Side-chain swaps in a nanobody against the small subunit of nitrite reductase

The target was the small subunit of an NAD(P)H nitrite reductase from Mycobacteriales, possibly a single domain of it. The site consisted mostly of strands and their adjoining loops, with a few helical residues.

Target sequence: MSVIDAQIAKLDSERLEWTSACPLSHLIPGRGVAVLLRGGEQVALFLLEDGTLRAVGNFDPYGRASVMSRGLVGDRDGEPIVVSPLLKQAFSLVDGRALDDESVSLPVYEIRVWAGVVQVHSTIRAVESVS

Starting nanobody (VHH) sequence: ELQLVESGGGLVQAGGSLTVSCAASGFTFSTSSLGWSRQAPGKERELVAGINDAGYTFYADTVKGRFTISRDNAKNTLYLQMNSLKPEDTAMYYCARQEGGYGTTNYKIYWGQGTQVTVSG

Numbering runs sequentially along each chain, without an antibody scheme. All structures and binding effects here were computed and would need confirming by experiment.

In the starting model, binder CDR3 lay along target residues I111 to G116 and reached G51 and L53. CDR2 met target L16 and W18, and framework D61 formed a salt bridge with target R38. Each variant was built on and compared with the reference, the best design up to that point.

The first variant combined G35L in CDR1 with I109L in CDR3. Binder G35 had only grazed target W114, while I109 rested against target A115. Predicted binding was greatly reduced, and the starting design remained the reference. No reliable bound structure emerged. Leucine may have been too large for the space at 35, but the two swaps were not tested separately.

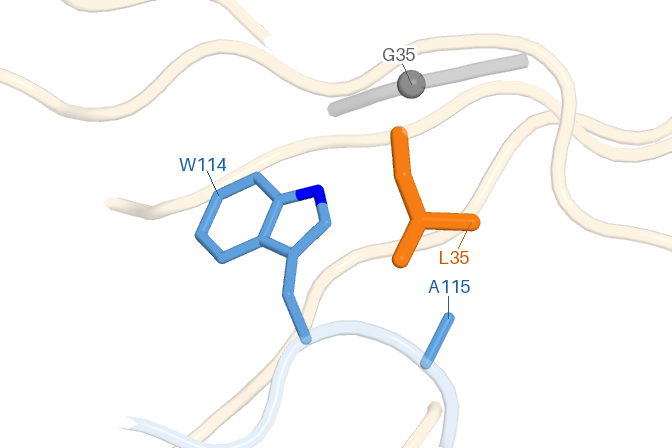
Binder G35L near target W114 and A115, with the old side chain gray, the new one orange and target residues blue. Only one of the repeated predictions is pictured each time, with dashes for its possible hydrogen bonds; the text goes by what most predictions agree on, which may be fewer bonds.

Next came S33Q in CDR1 with Y56S in CDR2. Binder S33 had lain against target W114, and Y56 against target L16. Predicted affinity was higher, and both swaps entered the reference. Q33 still met W114, whereas S56 only brushed target E17 and W18. The contacts did not explain the gain, and neither swap could be credited alone.

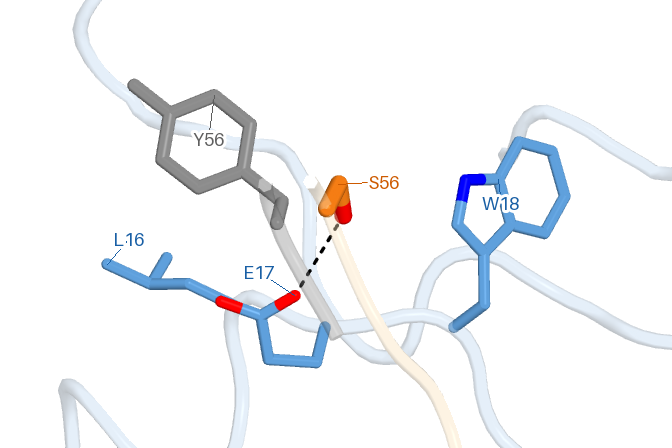
Binder Y56S with target L16, E17 and W18.

In CDR3, T104N was paired with T105W. Both threonines had hydrogen-bonded to the backbone of target G51, and T105 also nestled against target L24 and L53. The pair was predicted to diminish binding sharply and was dropped. The nanobody could not be placed with confidence. Tryptophan plausibly overfilled the space beside the leucines, although asparagine may have contributed.

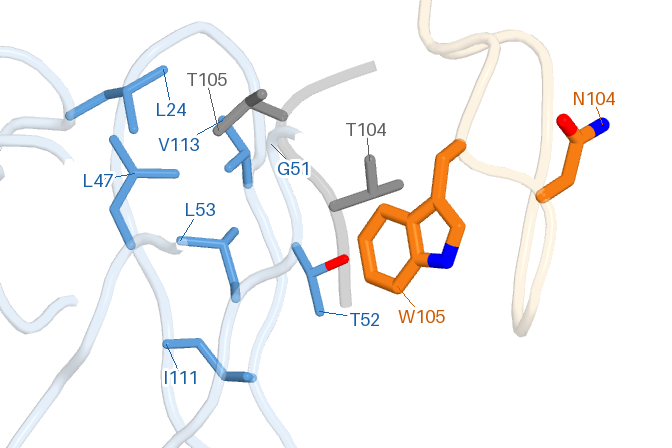
Binder T104N and T105W overlaid on the reference pose, with target L24, G51 and L53.

Another CDR3 variant carried Q98F and Y102W. Binder Q98 had hydrogen-bonded to the backbone of target V113 and A115 while leaning on W114. Y102 had contacted target W18 and R112, with a hydrogen bond to the latter. Predicted affinity was far lower, so the reference stood. The bound arrangement was uncertain. Phenylalanine cannot reproduce the hydrogen bonds of an amide, and tryptophan lacks the tyrosine hydroxyl, so either swap could have been costly.

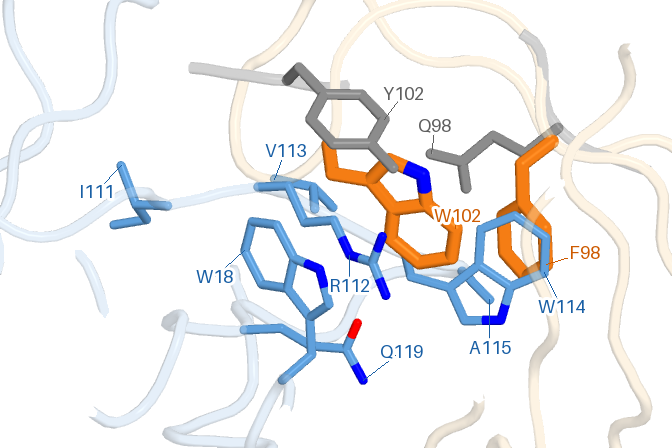
Binder Q98F and Y102W overlaid on the reference pose, with target W18 and R112 to A115.

G101L altered a CDR3 glycine that shared a main-chain hydrogen bond with target V113. Predicted binding was strongly reduced, and glycine stayed. There was no dependable model of the complex. Leucine can make the same backbone bond in principle, so the likely trouble was its bulk, or a loop shape that only glycine adopts easily.

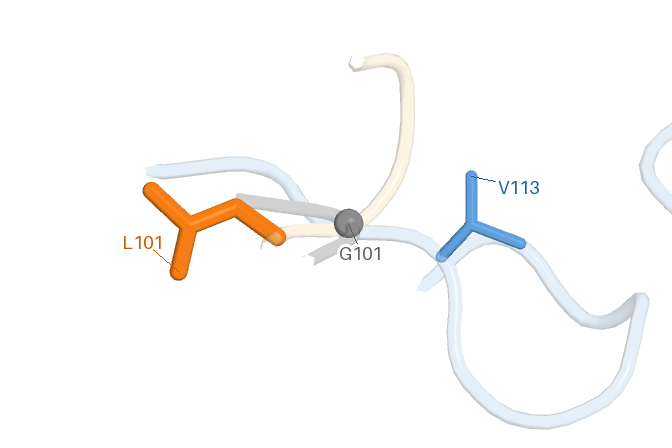
Binder G101L overlaid on the reference pose beside target V113.

N52F changed a CDR2 residue that had made no consistent contact with the target. This swap was predicted to boost binding greatly, and the variant became the reference. F52 settled against target W18, R112 and W114. A phenyl ring probably suited this patch because it can pack with both tryptophan rings and the flat end of arginine. New hydrogen bonds also joined binder Q33 to target R112, binder S56 to target W18, and the backbones of binder T57 and target L16, suggesting a closer fit of the whole region.

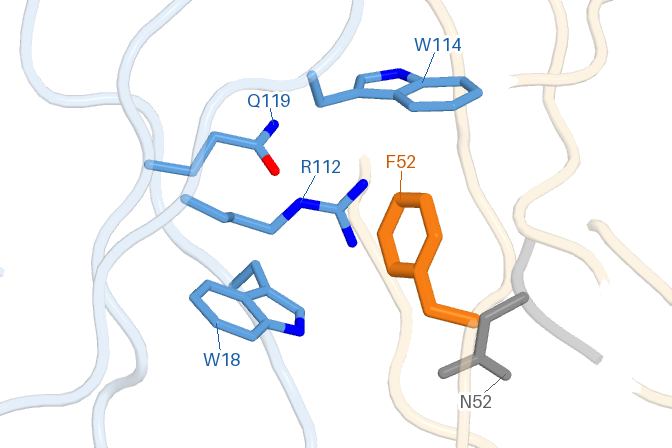
Binder N52F among target W18, R112, W114 and Q119.

Q98P replaced the CDR3 glutamine that touched target W114 and bonded to the backbone on either side of it. The result was a much lower predicted affinity, and the swap was discarded. No convincing binding mode was found. Proline removes the side-chain amide and restricts the backbone, and either effect might have unsettled the loop.

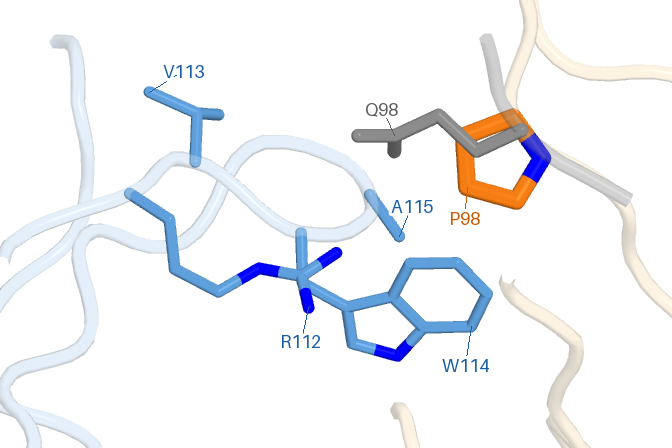
Binder Q98P overlaid on the reference pose, with target R112 to A115.

F52V and F58W were made together in CDR2. Binder F52 had contacted target W18, R112 and W114, and F58 had rested on target W18 and Q119. Predicted binding was reduced, so both phenylalanines were retained. V52 scarcely reached W18 and R112, while W58 lay against target W18 and S20. Framework L47 gained contact with target A115, but the hydrogen bonds that had accompanied F52 disappeared. Valine was probably too small for the patch, though W58 may have shared responsibility.

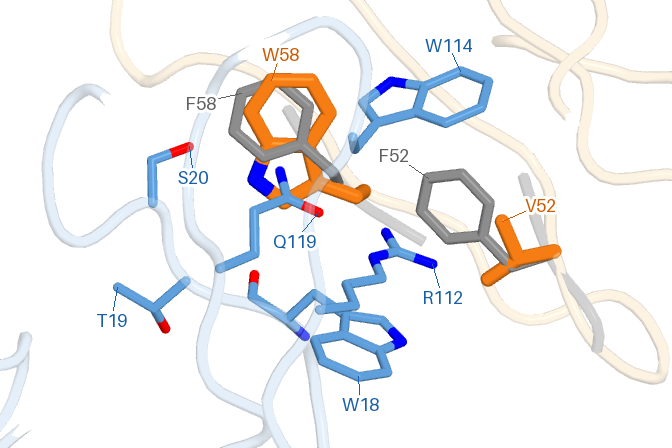
Binder F52V and F58W with target W18, S20, R112, W114 and Q119.

T104S removed a methyl group from a CDR3 residue that hydrogen-bonded to the backbone of target G51. Predicted binding was essentially unchanged, and the reference kept threonine. S104 made only glancing contact with target G51, T52, L53 and V113. The lost hydrogen bond therefore seemed to have contributed little.

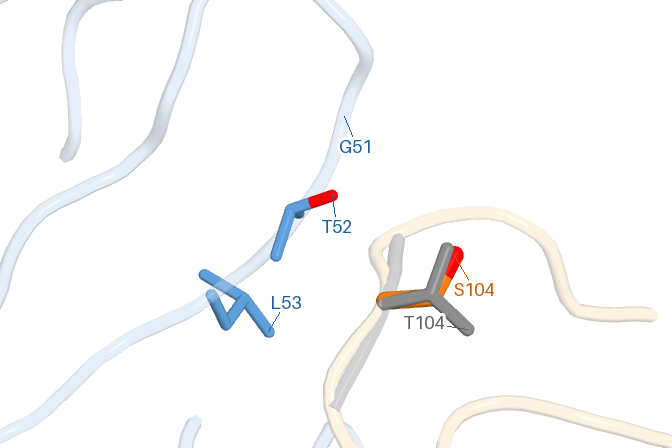
Binder T104S beside target G51, T52 and L53.

Two binder glutamines were exchanged in the variant with Q33Y and Q98I. Q33 had hydrogen-bonded to target R112, and Q98 to the backbone of target V113 and A115. Together the swaps were predicted to diminish binding severely, and neither was kept. The complex was too uncertain for contacts to be read. Isoleucine has no polar side-chain group to offer the target backbone, but this variant could not separate that loss from the effect of tyrosine.

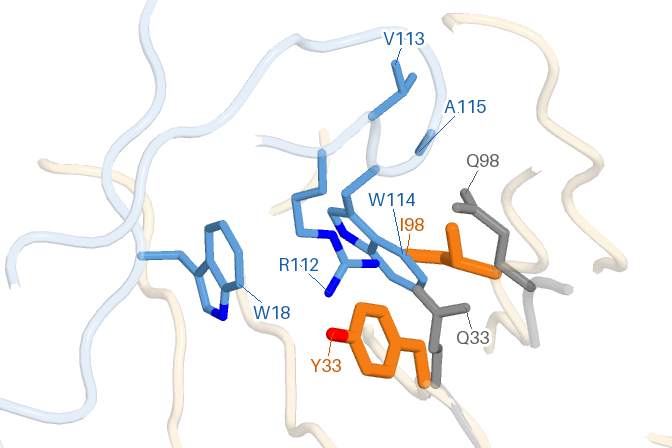
Binder Q33Y and Q98I overlaid on the reference pose, with target W18 and R112 to A115.

T104P was combined with Y107W in CDR3. Binder T104 had bonded to the backbone of target G51, while Y107 lay against target V113 and hydrogen-bonded to the backbone of G116. Predicted affinity fell far below that of the reference, which stayed in place. No trustworthy placement was obtained. Proline may have distorted the loop, or tryptophan may have fitted poorly where the smaller ring and its hydroxyl had been.

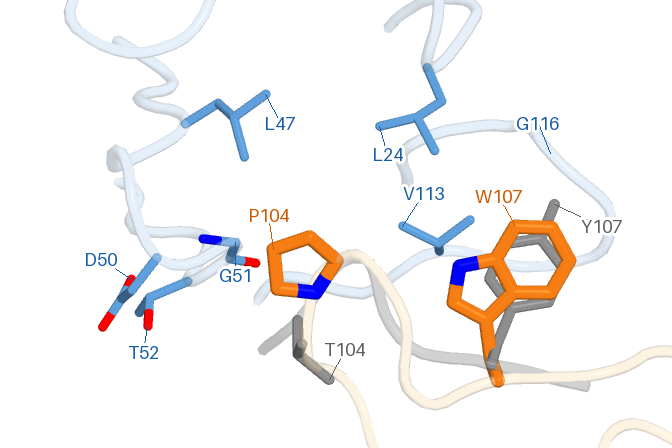
Binder T104P and Y107W overlaid on the reference pose, with target G51, T52, V113 and G116.

Q33Y was then made alone, replacing the CDR1 hydrogen-bond partner of target R112. Predicted binding was greatly reduced, and Q33 remained. Y33 leaned on target W114 and binder L47 reached target A115, but the bond to R112 was gone. Binder F52 also lost contact with target W18, and the S56 and T57 hydrogen bonds vanished. The large ring seemingly disturbed the seating of neighboring CDR2.

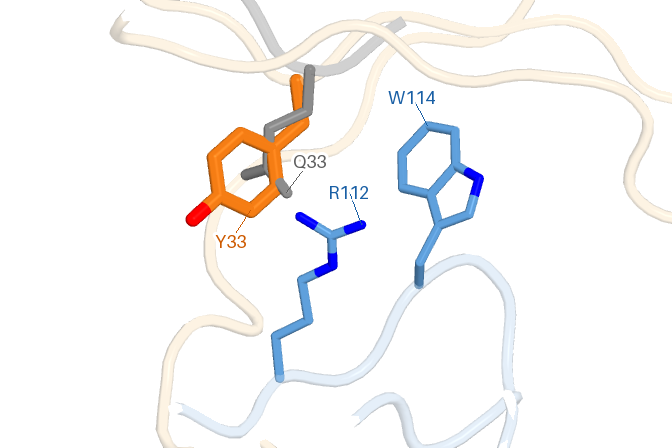
Binder Q33Y with target R112 and W114.

Q98S put a short polar residue in place of the CDR3 glutamine that spanned target V113, W114 and A115. Predicted affinity was much lower, leaving the reference as it was. The nanobody had no well-defined position on the target. Serine can hydrogen-bond but was probably too short to reach. Since it lacks the constraints of proline, this result pointed to the glutamine side chain itself as important.

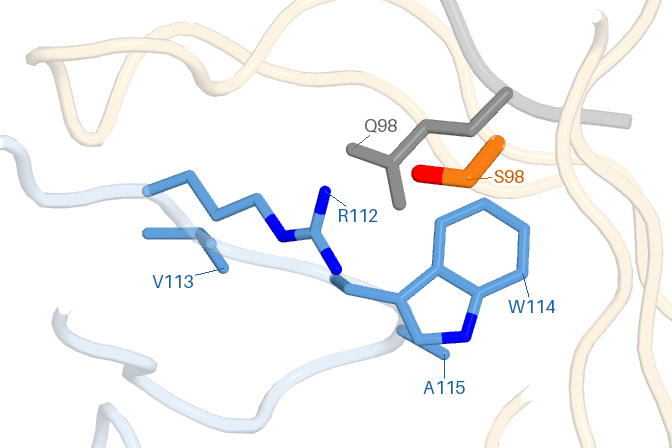
Binder Q98S with target R112, V113, W114 and A115.

Y59R in CDR2 was paired with G103Y in CDR3. Binder Y59 had only skimmed target E17, and G103 had made main-chain hydrogen bonds with target L53 and I111. Predicted binding was improved, and both swaps were carried forward. R59 formed a salt bridge with E17. Y103 preserved the main-chain bonds and laid its ring against target R54 and I111, while binder T105 gained contact with target L47. The charge pairing, the added packing or both could have accounted for the gain. Unlike G101, this glycine could give way to a large residue.

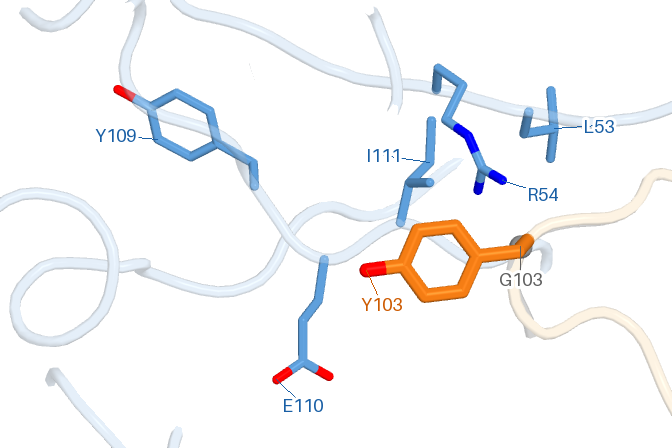
Binder G103Y with target L53, R54, Y109, E110 and I111.

T104R changed a CDR3 threonine that, in this reference, only lightly touched target G51, L53 and V113. Predicted affinity was about the same, and the swap was not adopted. R104 hydrogen-bonded to target T52 and the backbone of D50. Binder D61 added packing against target R38, as did binder Y107 against target A115 and G116, but T105 lost a hydrogen bond to target G51. The gains and losses may have canceled, or position 104 may simply have mattered little, as the serine variant suggested.

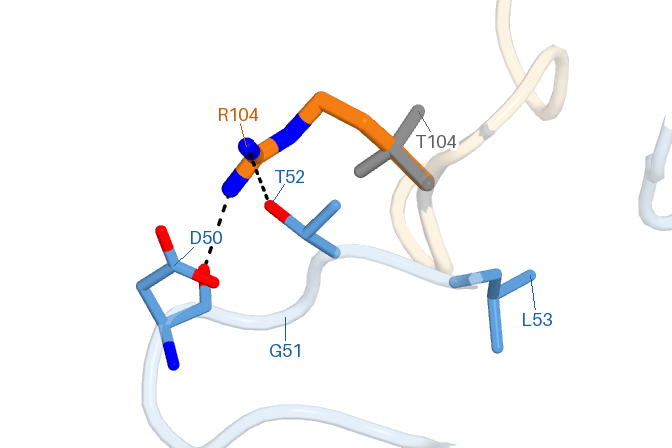
Binder T104R beside target D50, G51, T52 and L53.

The best design overall carried S33Q, N52F, Y56S, Y59R and G103Y. Its predicted affinity was far higher than that of the starting nanobody, and its interface was modelled with confidence.

Final nanobody sequence: ELQLVESGGGLVQAGGSLTVSCAASGFTFSTSQLGWSRQAPGKERELVAGIFDAGSTFRADTVKGRFTISRDNAKNTLYLQMNSLKPEDTAMYYCARQEGGYYTTNYKIYWGQGTQVTVSG

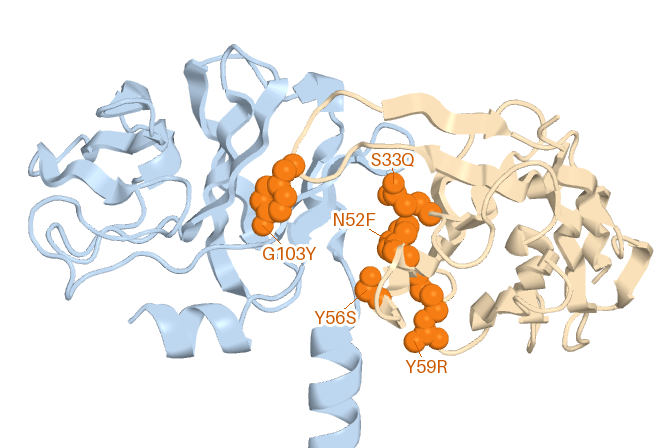
The whole final complex, with the target pale blue, the binder pale orange and side chains that differ from the start as orange spheres.

Taken together, the predictions favored a binder that covered the patch of target W18, R112 and W114 with well-placed aromatic rings. Phenylalanine at binder position 52 gave the clearest single gain, and F58 and Y102 also lay against W18. Around these rings, the favored design used polar residues, Q33 toward target R112 and S56 toward W18, and complementary charges, R59 opposite target E17 and D61 opposite target R38.

The predictions also favored a CDR3 that hydrogen-bonded to the target backbone, with the firmest evidence for glutamine at 98 and glycine at 101. Position 103 had room for tyrosine, and 104 tolerated serine or arginine without benefit. Single swaps argued against tyrosine at 33, proline or serine at 98, and leucine at 101. Paired swaps gave less certain warnings against valine at 52, proline at 104, leucine at 35 or 109, and tryptophan in place of F58, Y102, T105 or Y107.